# Mutating a minibinder against a cyanobacterial ester cyclase

The target was an ester cyclase from Cyanobacteriota, with this sequence: MSAQQNKAIARQFCQQTWGKGNLAIVDELAHPDFKLYYPILSGTLDRESFKSWLVDTHTAFPDLQFTITDAIAEEDKVVISWTAQGTHKGQIKLLNLAPTQKSVSWTGIIIYRIAEGKVIEERGEEDALGFLQQLGLIPAS

The starting binder was a 79-residue helical miniprotein: SSEEERFEAMKKEALELLEQYQKRLEKRLKKKKKEGDKDEAKDVEQKLKNVKKIKKKIKSGEYNEPIVRQTIKAVLAML

The site on the target was largely nonpolar. It included Ile40 in a loop, the helical residues Leu94, Leu95, Ala128, Leu129 and Leu132, and the C-terminal tail from Gly136 to Ser141.

All structures and binding outcomes here were predicted by computation, and none was measured. Each mutant was made from, and compared with, the best binder so far, called the parent.

## 1. Proline in place of Glu3

The predicted change in binding for proline in place of Glu3 was negligible, and the parent was retained. Neither residue made steady contact with the target from this position in the binder's first helix.

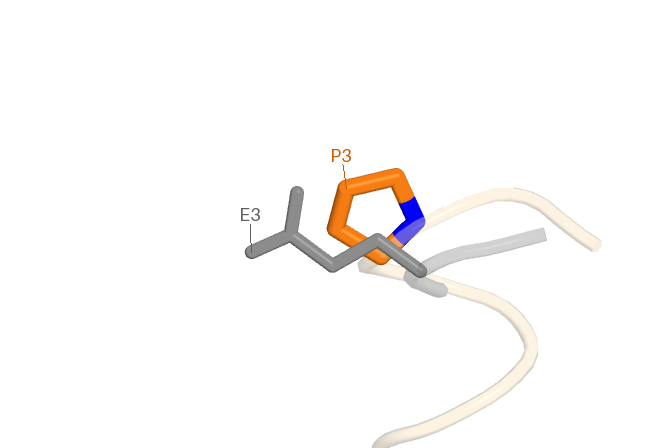
Proline (orange) in place of binder Glu3 (gray), with no target residue (blue in other close-ups) near enough to be drawn. Each close-up shows one of several predicted models, with close polar atoms joined by dashes; some don't hold up in repeat predictions, and the text doesn't count them.

## 2. Arginine in place of Ile54

Once arginine replaced Ile54, the modelled interaction weakened, and the mutation was dropped. From helix 2, isoleucine had rested against target Leu137, Ile138 and Pro139. The mutant could not be placed reliably, but a long, charged side chain probably suited that nonpolar stretch poorly.

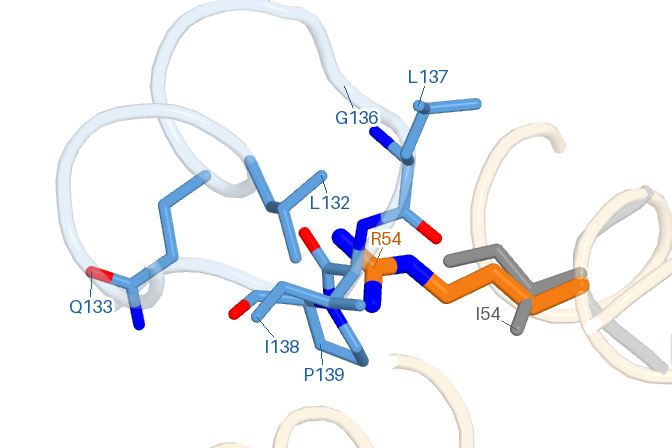
Arginine in place of binder Ile54, overlaid on the parent's pose beside target Leu137, Ile138 and Pro139.

## 3. Glutamine in place of Ala77

The model suggested that glutamine in place of Ala77 left affinity higher than before, and this mutant became the parent. Alanine, in helix 3, had made no steady target contact. Glutamine only grazed target Leu129, which hardly explained the gain.

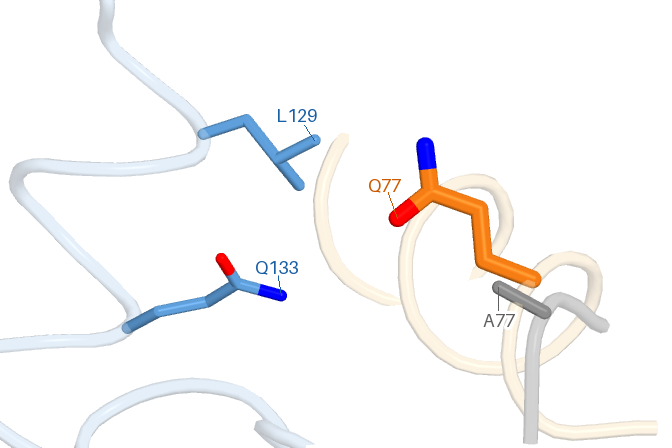
Glutamine in place of binder Ala77, near target Leu129 and Gln133.

## 4. Histidine in place of Asn50

When histidine replaced Asn50, the predicted complex was tighter, and the mutation was kept. Asparagine, in helix 2, had merely brushed target Gly136 and Ile138, whereas histidine hydrogen-bonded to the Gly136 backbone, plausibly anchoring the tail. Binder Asn64 and Gln70 also gained hydrogen bonds to the backbones of target Leu94 and Leu129, respectively, while binder Val75 lost its packing against target Pro139.

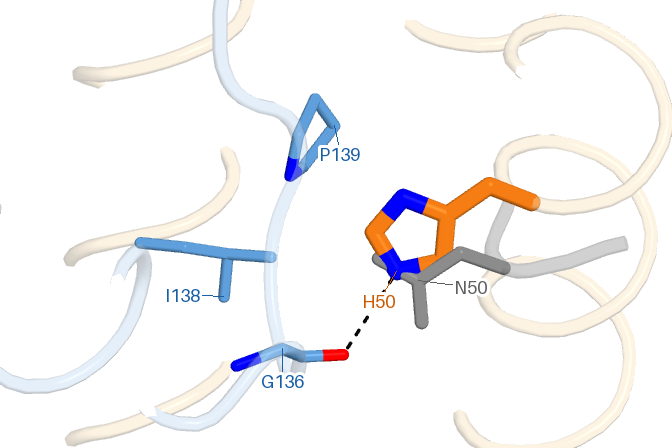
Histidine in place of binder Asn50, near target Gly136, Ile138 and Pro139.

## 5. Isoleucine in place of Ala74

The computed effect of isoleucine in place of Ala74 was a large decrease in binding, so alanine stayed. Its methyl group, on helix 3, had sat against target Ile138 and Pro139. The mutant had no dependable pose, perhaps because a branched side chain needed more room.

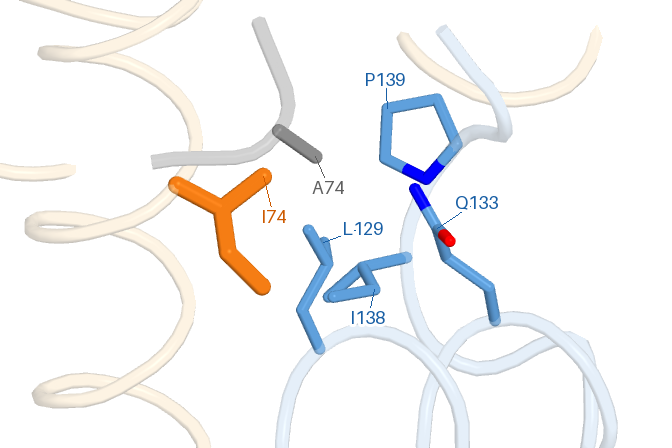
Isoleucine in place of binder Ala74, near target Leu129, Gln133, Ile138 and Pro139.

## 6. Proline in place of Ala74

Once proline replaced Ala74, the predicted interaction weakened sharply, and the parent stood. Alanine's fit against target Ile138 and Pro139 gave way to an uncertain pose. Proline lacks the amide hydrogen used in helical hydrogen bonds, so it may have distorted helix 3.

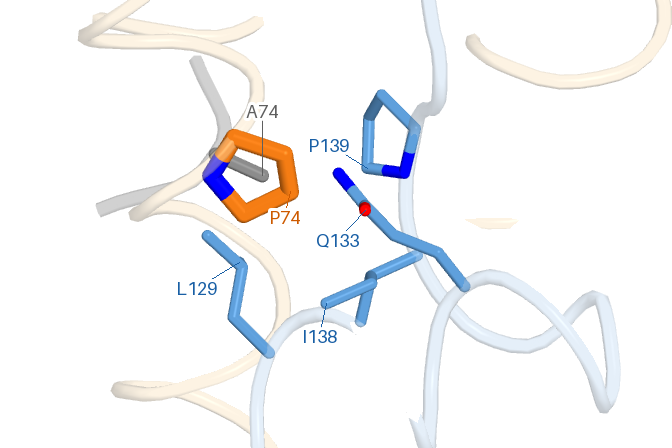
Proline in place of binder Ala74, overlaid on the parent's pose beside target Ile138 and Pro139.

## 7. Valine in place of Ile54

The model indicated that valine in place of Ile54 left affinity far higher, making this the new parent. Of isoleucine's target partners, Leu137, Ile138 and Pro139, valine kept only Pro139. Binder His50 now packed against target Ile138 and binder Pro66 against target Leu95, while binder Ala74 eased off target Pro139. A smaller, still nonpolar side chain may have let its neighbours settle better.

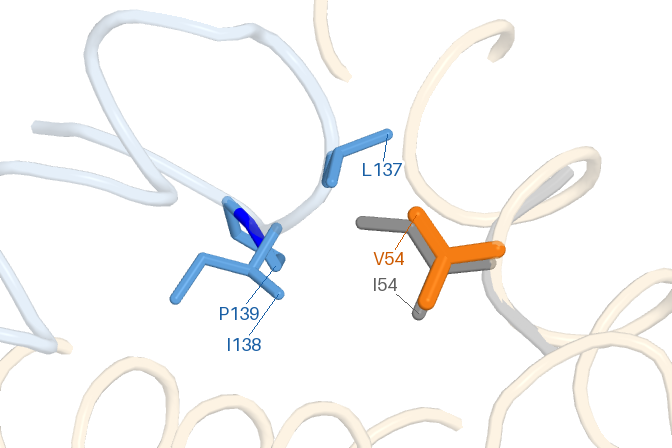
Valine in place of binder Ile54, near target Leu137, Ile138 and Pro139.

## 8. Aspartate in place of Ile67

When aspartate replaced Ile67, the modelled complex was far weaker, and the mutation was discarded. Isoleucine, in helix 3, had leaned on target Leu95. No reliable pose emerged, but burying a carboxylate beside leucine would probably have been costly.

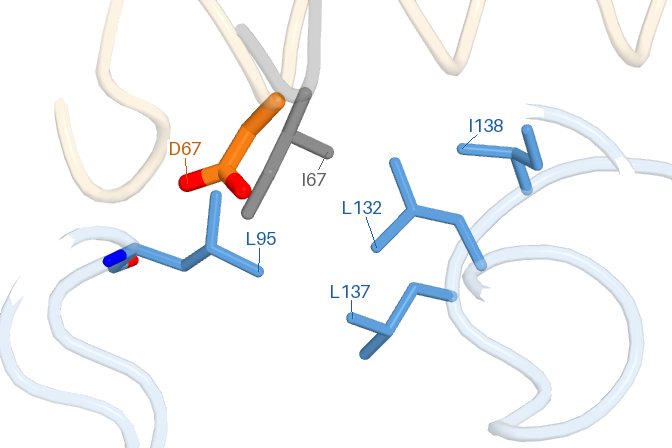
Aspartate in place of binder Ile67, overlaid on the parent's pose beside target Leu95, Leu132 and Leu137.

## 9. Leucine in place of Ile67

The predicted result of leucine in place of Ile67 was a steep fall in binding, so isoleucine remained. Leucine met target Leu137 instead of Leu95. Binder Pro66 lost its packing with target Ile40 and Leu95, as did binder Gln70 with target Ala128. New contacts from binder Tyr21, Lys47 and His50 to the target's tail did not compensate. Side-chain shape apparently mattered here as well as hydrophobicity.

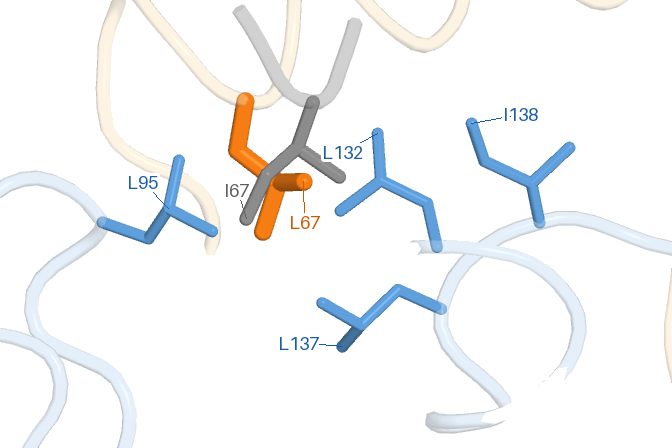
Leucine in place of binder Ile67, near target Leu95, Leu132 and Leu137.

## 10. Glycine in place of Ala74

Once glycine replaced Ala74, the computed interaction persisted almost unaltered, and the mutation was not adopted. In this parent, alanine lightly touched target Leu129, Gln133, Ile138 and Pro139; glycine brushed only Leu129. Binder Val51 gained packing with target Pro139, and binder Asn64 a hydrogen bond to the target's Leu95 backbone. Smallness seemed to matter more than the methyl group itself.

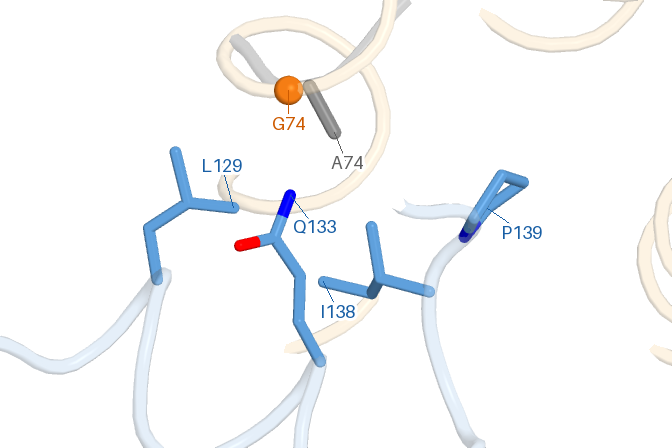
Glycine in place of binder Ala74, near target Leu129, Gln133, Ile138 and Pro139.

## 11. Arginine in place of Asn64

The model suggested that arginine in place of Asn64 left affinity lower, so the parent was unchanged. From a binder loop, asparagine had hydrogen-bonded to the target's Leu94 backbone and lain against its Leu95. Arginine found no steady partner, a likely cause of the decline. Binder Pro66 also lost its packing with target Leu95, although binder Ile67 reached target Leu132.

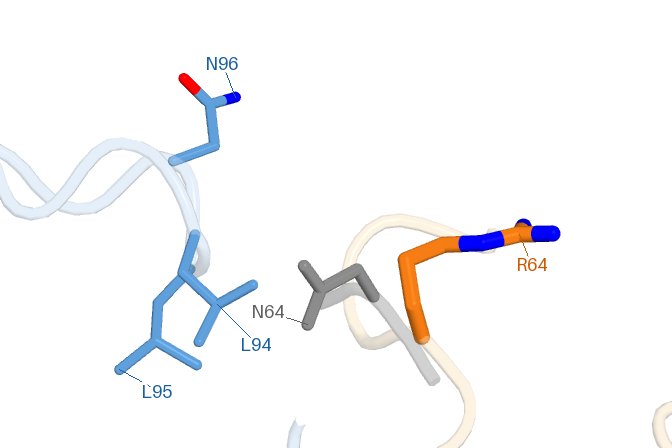
Arginine in place of binder Asn64, near target Leu94, Leu95 and Asn96.

## 12. Tyrosine in place of Val75

When tyrosine replaced Val75, the predicted complex was much weaker, and valine was kept. Valine, in helix 3, had only skimmed target Pro139, and the mutant's pose was uncertain, so contacts explained little. The ring may have crowded the target's tail or the binder's own core.

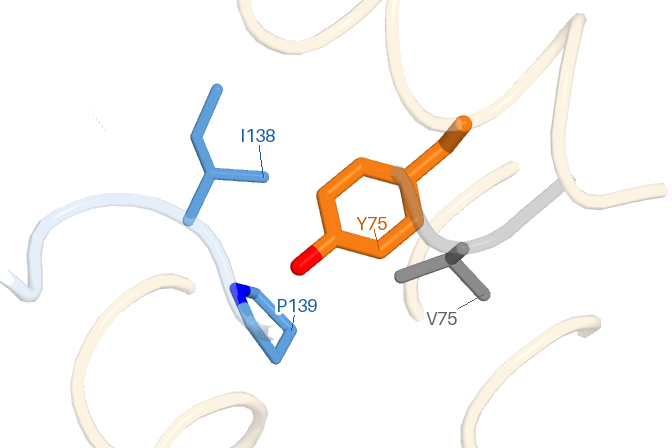
Tyrosine in place of binder Val75, near target Ile138 and Pro139.

## 13. Histidine in place of Asn64

The computed change for histidine in place of Asn64 was a large loss of binding, and the mutant was set aside. Histidine preserved the hydrogen bond to the target's Leu94 backbone, but neither it nor binder Pro66 packed against target Leu95. The arginine mutant had lost that packing too, suggesting that it mattered, though the contacts did not show why histidine fared worse.

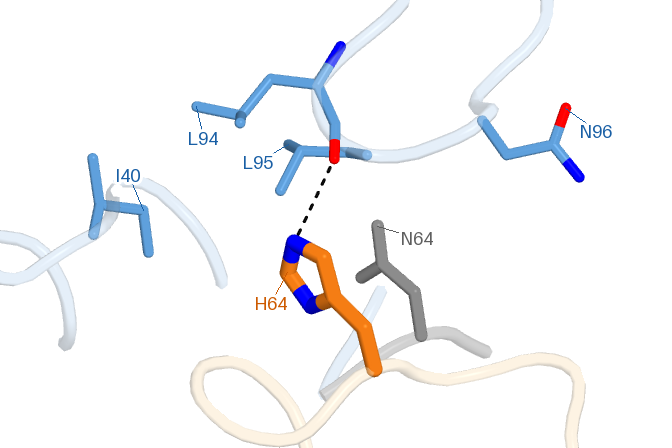
Histidine in place of binder Asn64, near target Ile40, Leu94, Leu95 and Asn96.

## 14. Tyrosine in place of Gln70

Once tyrosine replaced Gln70, the modelled interaction strengthened greatly, and this mutant became the parent. From helix 3, glutamine had contacted target Ala128 and Leu132; tyrosine covered these along with Ile40 and Leu129. Its broad ring probably buried this nonpolar patch more fully. Binder Arg69 also gained a hydrogen bond to the target's Ile40 backbone, while binder Pro66 stopped packing against target Ile40 and Leu95.

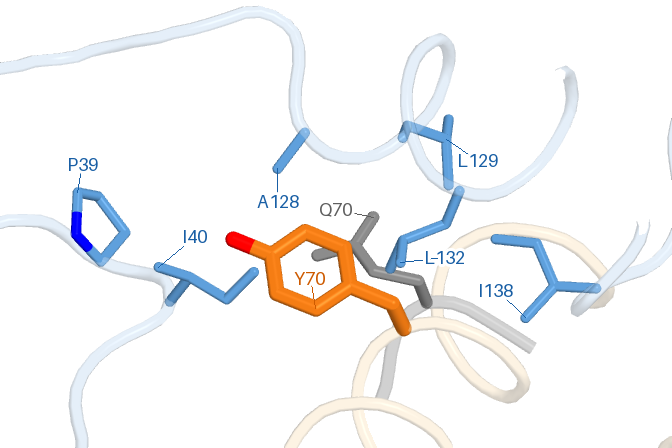
Tyrosine in place of binder Gln70, near target Ile40, Ala128, Leu129 and Leu132.

## 15. Glutamine in place of Tyr63

The model indicated that glutamine in place of Tyr63 left affinity far lower, so tyrosine stayed. This loop residue had both pressed against target Leu137 and hydrogen-bonded to its backbone. Glutamine scarcely touched that leucine, presumably lacking the reach and flat surface to do both jobs.

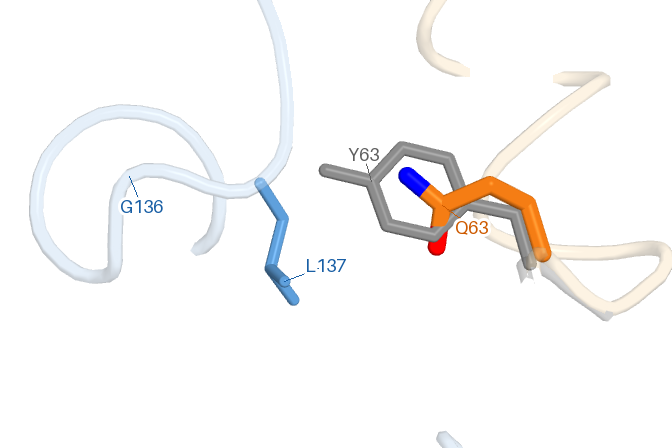
Glutamine in place of binder Tyr63, near target Gly136 and Leu137.

## 16. Leucine in place of Met78

When leucine replaced Met78, the predicted complex was about as tight as before, and the parent was retained. Both side chains reached from helix 3 to target Pro139, Ala140 and Ser141, and binder Val75 regained packing with target Pro139. Either nonpolar residue seemed adequate for the tip of the tail.

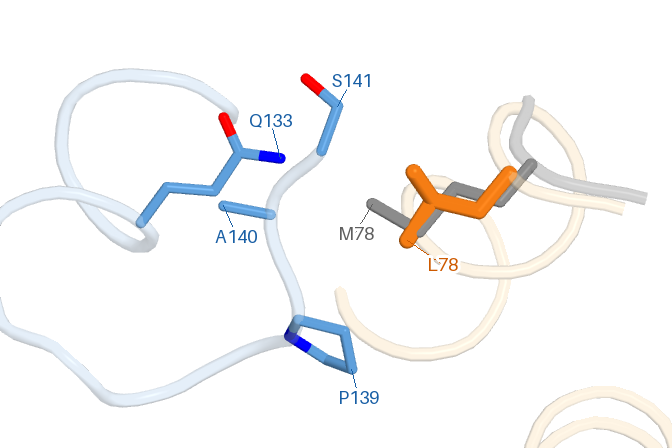
Leucine in place of binder Met78, near target Pro139, Ala140 and Ser141.

## What the target wanted from a binder

The best design was mutant 14, which carried His50, Val54, Tyr70 and Gln77: SSEEERFEAMKKEALELLEQYQKRLEKRLKKKKKEGDKDEAKDVEQKLKHVKKVKKKIKSGEYNEPIVRYTIKAVLQML

It was predicted to bind far better than the starting binder, through a confidently modelled interface.

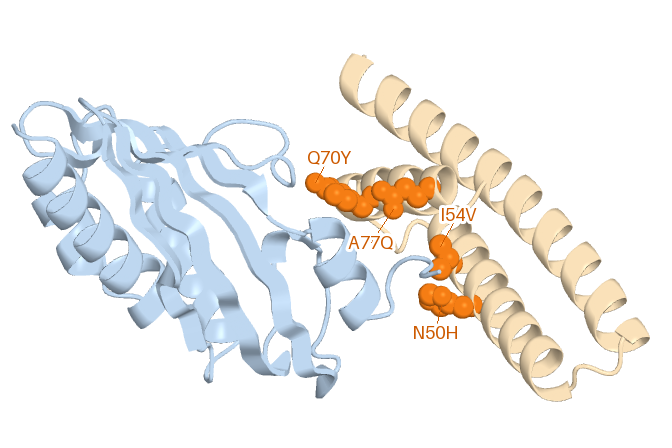
The final complex, with the target pale blue, the binder pale orange and the side chains changed from the start as orange spheres.

The predictions favored well-fitted nonpolar packing. On the binder, that meant aromatic Tyr70 over the patch around target Leu129 and Leu132, beta-branched Ile67 against target Leu95 and Leu137, compact Val54 on target Pro139, and methionine or leucine at position 78 along the end of the target's tail.

They also favored side chains able to hydrogen-bond to the target's backbone: binder His50 to target Gly136, binder Tyr63 to target Leu137, and binder Asn64 to target Leu94, each with packing alongside. Binder Arg69 bonded to the backbone of target Pro39 and Ile40 but was never varied, and binder Gln77 helped for unclear reasons.

The predictions disfavored arginine at binder position 54, aspartate or even leucine at 67, glutamine at 63, arginine or histidine at 64, and tyrosine at 75. Binder position 74 was best kept small, as alanine or glycine, avoiding isoleucine and proline.